The target is an acyl carrier protein from Rhodospirillales.

Target sequence: MAFRASIKQFLVEEFMPDVSMGQIEDDFDLIANGVIDSLGLLKVIAWLESRHELSIDVMDMVPENFSSVGAINAYLNRAKQLTAA

Starting minibinder sequence: PKRLKDMTKEERREARRERKRRLKEIVGDNEELDRKFDEAEEMLEAIIEGGRSEALKELFEIALEDIVEKAEEGTKEAVIEDFEELIEIAKAQQ

In silico complex, binder last:
Amino acid sequence: MAFRASIKQFLVEEFMPDVSMGQIEDDFDLIANGVIDSLGLLKVIAWLESRHELSIDVMDMVPENFSSVGAINAYLNRAKQLTAA
Amino acid sequence: PKRLKDMTKEERREARRERKRRLKEIVGDNEELDRKFDEAEEMLEAIIEGGRSEALKELFEIALEDIVEKAEEGTKEAVIEDFEELIEIAKAQQ
């Protein structure tokens, strides 16, 4: 879906201002590489809930869902499919 | 450690007092830091009372704890900036 560009733009603006969107690989682990800590994850979750009108479940707060652009994009597609259907 | 949702109001007050005590031990007395800490804690309480998602409530409290823990490795200015960012996130949720 078309969320990758939006996710990359958010990440550049908040965490990696010296990097271009095109340099962020979908599978780059943002948590393991220290780009996102707990405050950073809060910013991501708050942005996702606000931007996409979601209520993220505590059970979904696992690294697999938010550790990369690809993971965040996949989570958004699943979450929006459930609410849109 | 106990989940935020399983804590009584009194348990949350005790956790807040403990965080403030730890912060003062690490960085000492600082009027601006005290104000930002108190403001961040008031925002956490507003989020808890305001019916926001459980994920946001838990992560907000985790971020507060991590700021206090990281204070040993940072400057007072860095700690204040982290609290300011947390407060801004909370304000955007209101």

All structures and binding outcomes here are computed predictions, not laboratory measurements.

What do the binder substitutions A55S, A63D and L86R do to binding, with the starting design as the baseline? Binder A55 rests against target I56, V58 and M61, while binder A63 and L86 both meet target L39.

Predicted binding is greatly impaired, and no reliable complex emerges. Placing two charges around a hydrophobic leucine is a plausible cause, though the three effects cannot be separated.

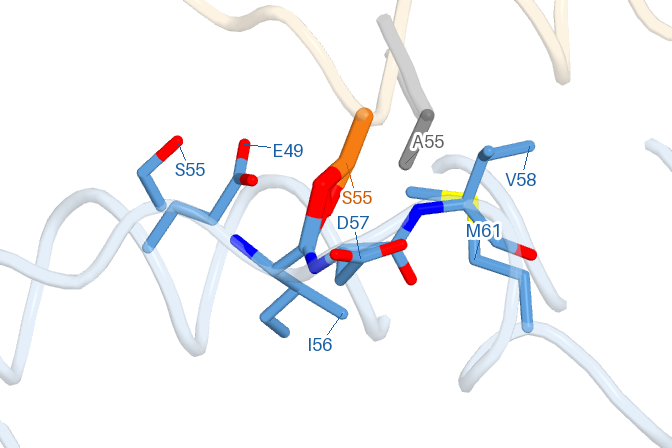
A55S near target I56, V58 and M61, with the old side chain gray, the new one orange and target residues blue. Throughout, dashed lines are the polar contacts of just the one model drawn; the description keeps to bonds found in a majority of the models.

Would you regret ordering A55H, L56G and L59I together? On binder helix 3, A55 touches target I56, V58 and M61; L56 touches target L42 and A46; and L59 touches target L41, L42, I45 and M61.

Probably, since predicted binding gets far worse. The binder has no dependable placement. Glycine removes a hydrophobic side chain and may loosen the helix, while histidine may crowd alanine's spot.

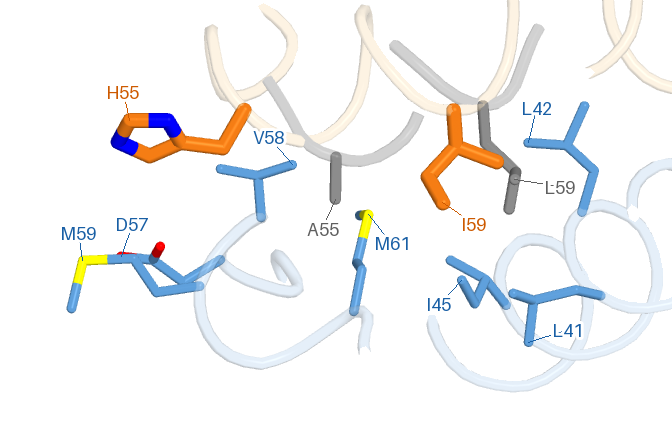
A55H and L59I near target L42, I45, V58 and M61.

Does pairing L56T with Q93A favor binding or disfavor it? Binder L56 lies against target L42 and A46, and binder Q93 only grazes that same alanine.

The pair is predicted to disfavor it. Binder T56 hydrogen-bonds to target E49, A93 makes no lasting contact, and binder S53 now touches target S55. The polar bond probably fails to repay the lost hydrophobic packing.

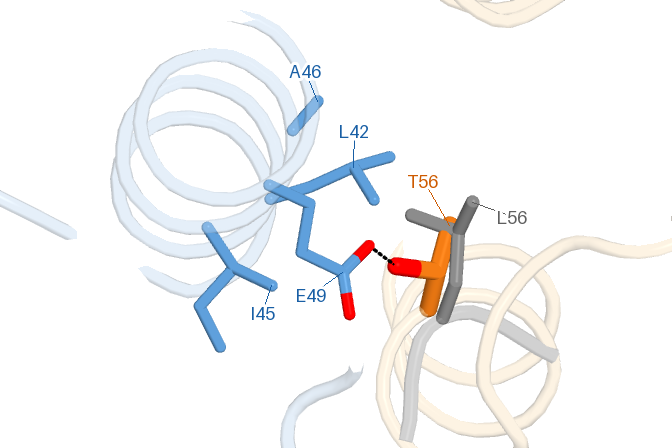
L56T beside target L42, I45, A46 and E49.

Is the joint effect of L59F, A63Q and K70E positive, negative or null? Binder L59 contacts target L41, L42, I45 and M61, A63 meets target L39, and K70 forms a salt bridge with target D37.

The computed effect on affinity is negative, and the new contacts are uncertain. Glutamate may repel target D37, and the two larger side chains may fit poorly.

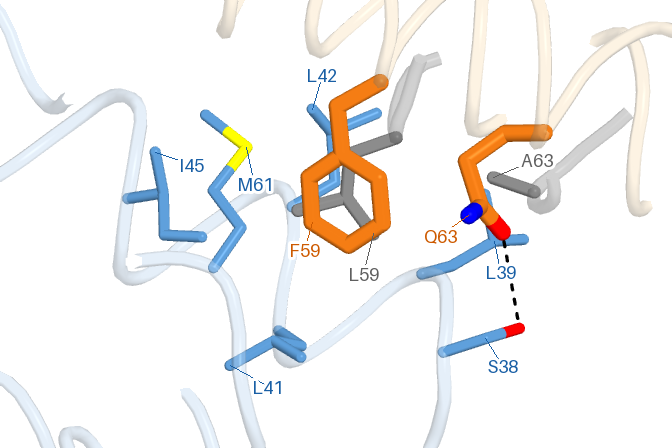
L59F and A63Q near target L39, L42, I45 and M61.

Do F60L, I62T and D82F affect how the binder holds the target? Binder F60 leans on target L42, while I62 and D82 merely brush target S38 and L39, respectively.

They seem to: predicted binding weakens sharply, leaving no trustworthy arrangement. Losing the aromatic ring beside target L42 could matter, but so could either other substitution.

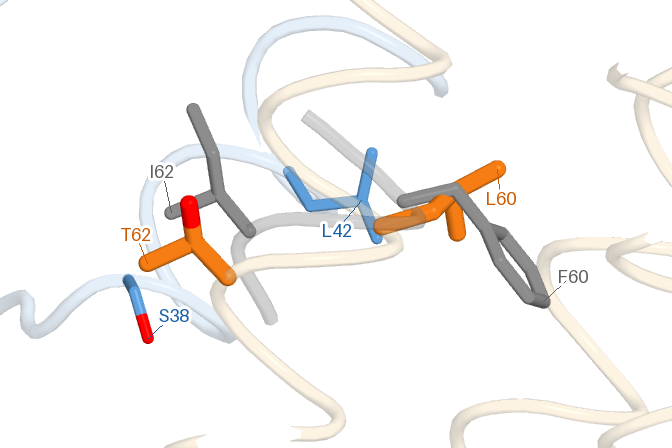
F60L and I62T beside target S38 and L42.

What impact do F60P, D82I and Q93E have? Binder F60 contacts target L42, whereas D82 and Q93 only skim target L39 and A46, respectively.

Modelled binding strength falls steeply, and the complex is poorly defined. Proline is a likely contributor, because it lacks the backbone hydrogen-bond donor that would help hold helix 3 together.

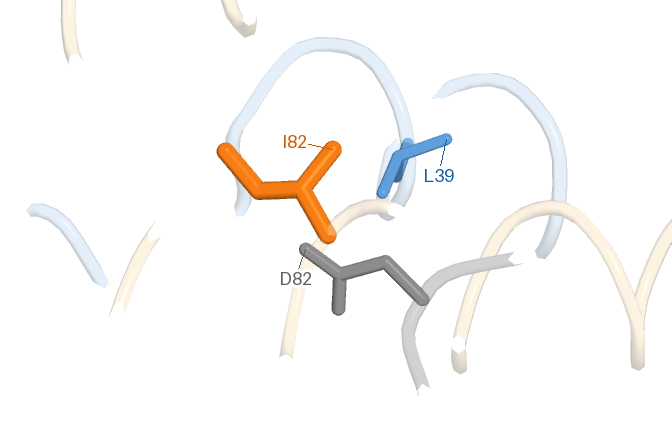
D82I beside target L39.

How would you characterize the outcome of A46S? The binder's A46 sits on helix 2 and has no sustained contact with the target.

Predicted binding is essentially unchanged. Serine makes no lasting contact either, which may explain the tolerance. The substitution is not kept, so the starting design remains the baseline.

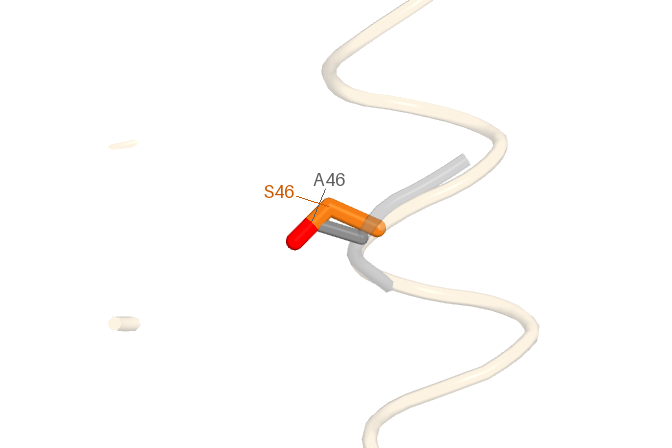
Binder A46S, with no target residue close enough to draw.

Is a design with E85Y and I89K one you would regret ordering? On binder helix 4, E85 touches target L39 and forms a salt bridge with target K43, though it lies near the like-charged target E14. Binder I89 rests on target L42 and K43.

Probably, as binding is expected to be much worse. No reliable pose results. Removing an acid and adding a lysine near target K43 may turn attraction into repulsion, while also sacrificing hydrophobic contact.

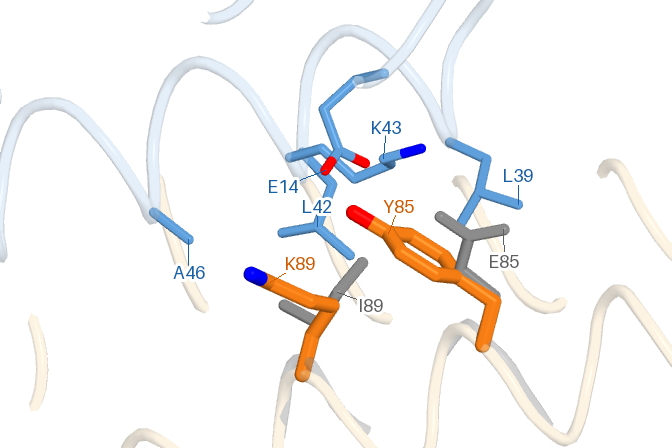
E85Y and I89K laid onto the baseline pose, near target E14, L39, L42 and K43.

Does E85Y alone favor binding or disfavor it? It replaces the binder glutamate that touches target L39, pairs with target K43 and sits near target E14.

It disfavors predicted binding, though less than it does with I89K added. Binder Y85 still touches target L39 but loses target K43. The salt bridge appears to be worth more than any relief from repulsion by target E14.

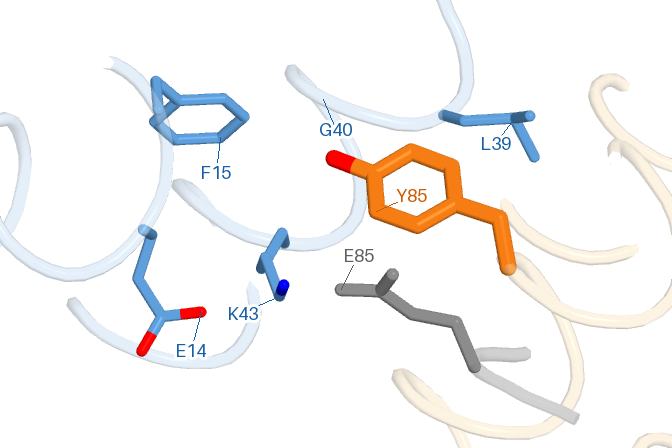
E85Y among target E14, F15, L39 and K43.

Is the effect of S53N with D82L positive, negative or null? Binder S53, in a loop, hydrogen-bonds to target E49, and binder D82 lightly touches target L39.

It is negative for predicted affinity, with no clear binding mode. Asparagine may not reproduce serine's hydrogen-bond geometry, although D82L could also be responsible.

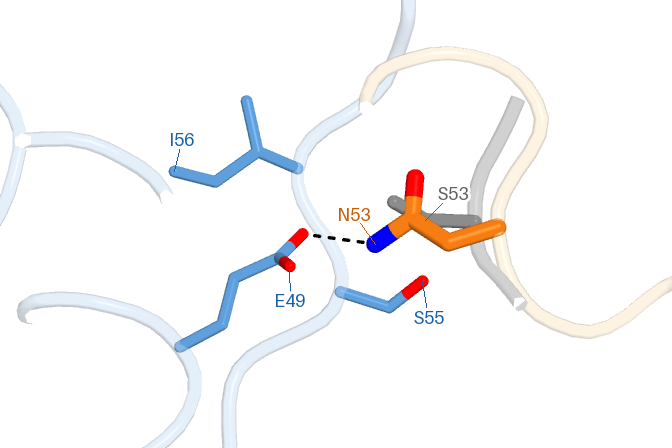
S53N near target E49, S55 and I56.

Does A55N affect binding? The methyl group of binder A55 nestles among target I56, V58 and M61.

It seems to: modelled binding weakens, and the binder cannot be placed with confidence. This nonpolar patch probably suits a small nonpolar side chain, which also fits the earlier designs containing serine or histidine here.

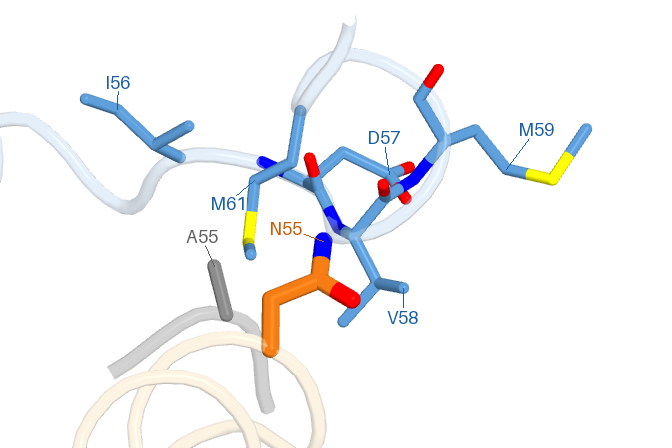
A55N laid onto the baseline pose, near target I56, V58 and M61.

What happens to binding strength with L56I, D82L and E85W? Binder L56 meets target L42 and A46, D82 grazes target L39, and E85 touches target L39 and pairs with target K43.

It is predicted to decrease greatly, and the new contacts cannot be read reliably. Tryptophan cannot form the salt bridge, which plausibly accounts for part of the loss.

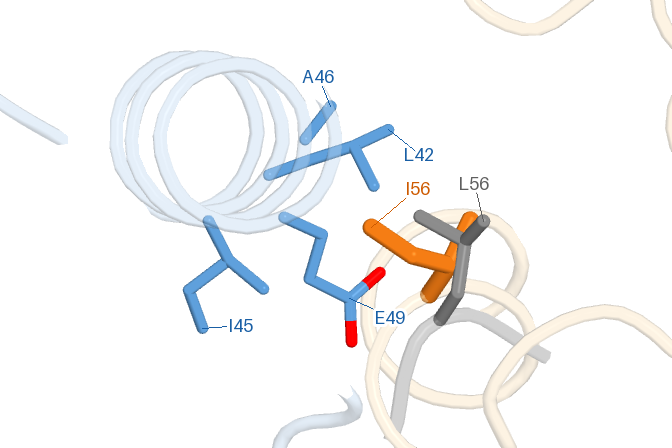
L56I near target L42, I45, A46 and E49.

What is the outcome when L56I comes with K76A and I89V instead? Binder L56 contacts target L42 and A46, I89 contacts target L42 and K43, and K76 on helix 4 has no regular target partner.

Predicted binding improves, and this design becomes the baseline. Binder I56 keeps leucine's contacts and adds target I45 and E49, V89 keeps isoleucine's, and A76 stays out of contact. The broader fit of binder I56 may help, though it is never tested alone.

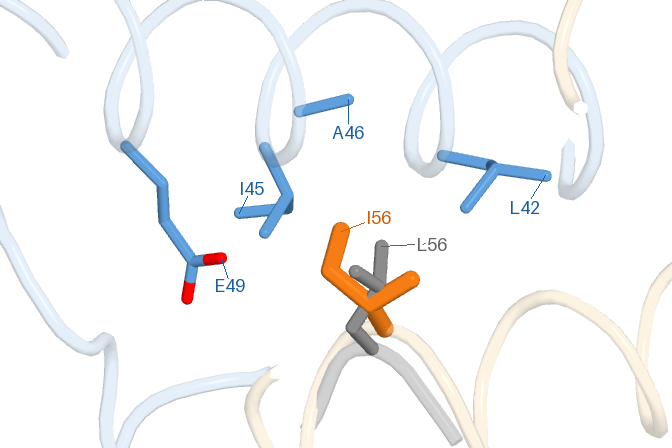
L56I with target L42, I45, A46 and E49 around it.

Would you regret adding S53Q, F60Y and E85N? Binder S53 hydrogen-bonds to target E49, F60 rests on target L42, and E85 meets target L39 and bridges to target K43.

Probably, because computed binding is far worse than the baseline's, with no convincing pose. Asparagine removes the charge that pairs with target K43, and the longer glutamine or tyrosine's hydroxyl may add to the cost.

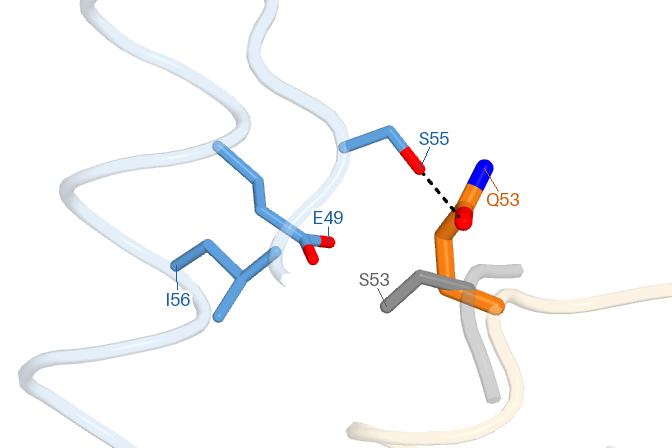
S53Q near target E49, S55 and I56.

Does R52A favor binding or disfavor it? In the baseline, binder loop residue R52 forms a salt bridge with target E49.

It favors predicted binding and joins the baseline. Binder A52 has no persistent target contact, so the contacts do not explain the gain. One possibility is that this bridge does not repay the cost of restraining and desolvating a flexible arginine.

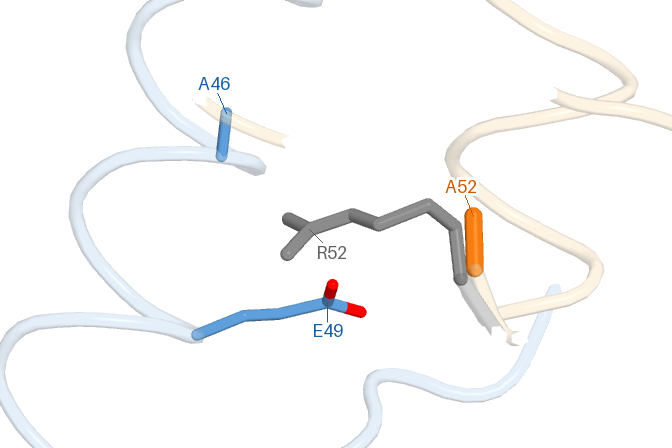
R52A near target A46 and E49.

Is the effect of A15L, E61F and G74E positive, negative or null? These binder positions lie on helix 1, on helix 3 and in a loop, respectively, and none consistently touches the target.

It is positive for computed affinity, and all three are carried forward. The new residues also stay off the target, so direct contacts offer no explanation. An effect on the binder's own fold is possible.

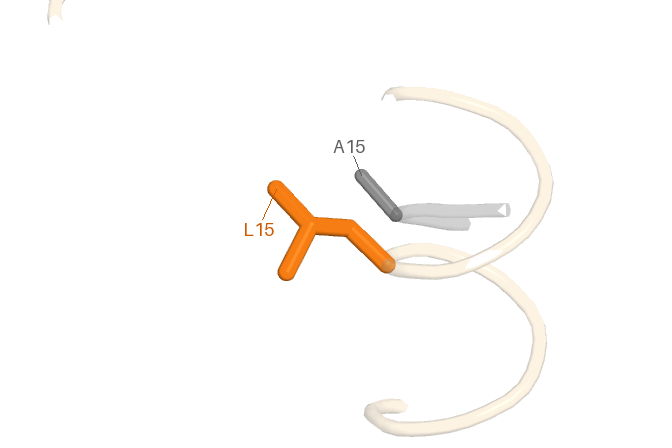
Binder A15L, with no target residue within drawing distance.

Do P1S and L59A change how the binder binds? Binder P1, at the chain's tip, has no stable target contact, while L59 lies against target L41, L42, I45 and M61.

They seem to: predicted binding improves, and both are kept. Binder S1 stays out of contact, and A59 touches only target L42. Elsewhere, binder E58, D66 and V89 gain packing against target M61, S38 and K43, respectively, while binder I56 loses target E49. The smaller side chain may let the helices settle differently against the target, though a contribution from P1S cannot be excluded.

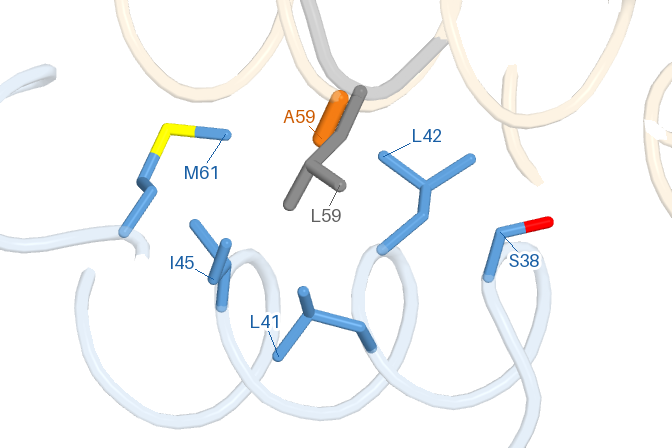
L59A near target S38, L41, L42, I45 and M61.

The best design overall carries P1S, A15L, R52A, L56I, L59A, E61F, G74E, K76A and I89V. It is predicted to bind far better than the starting design, through a confidently modelled interface.

Final sequence: SKRLKDMTKEERRELRRERKRRLKEIVGDNEELDRKFDEAEEMLEAIIEGGASEAIKEAFFIALEDIVEKAEEETAEAVIEDFEELIEVAKAQQ

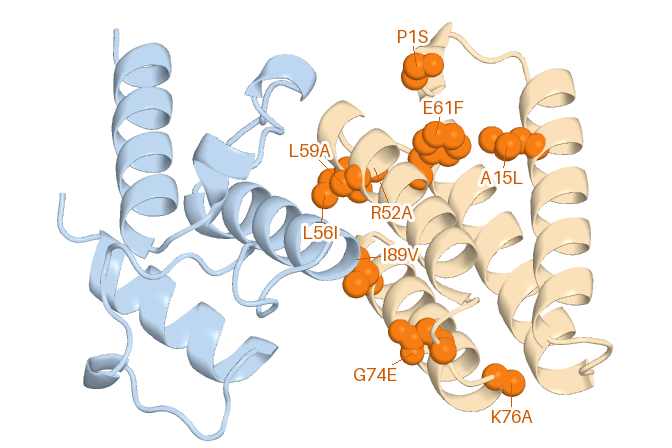
The whole final complex, with the target pale blue, the binder pale orange and side chains that differ from the start as orange spheres.

The predictions favor a compact nonpolar face, formed by binder helices 3 and 4, over the target's hydrophobic patch. Binder A55 meets target I56 and M61, and binder I56 covers target L42, I45 and A46. Binder A59, F60 and V89 also gather around target L42, while binder A63 and L86 cover target L39. More bulk is not automatically better: the best design has alanine at 55, 59 and 63, branched hydrophobic residues at 56, 86 and 89, and an aromatic ring at 60.

Around that face, the favored design keeps matched polar partners. Binder S53 and D66 hydrogen-bond to target E49 and S38, and binder K70 and E85 form salt bridges with target D37 and K43, respectively. Not every salt bridge earns its place, since predicted binding is better with alanine than with arginine at binder position 52.

The clearest things to avoid, each tested alone, are asparagine at binder position 55 and tyrosine in place of the acid at 85. Less directly, predictions for combined substitutions argue against charged or polar residues in the nonpolar face, glycine or proline in helix 3, longer side chains at 53, and a reversed charge at 70.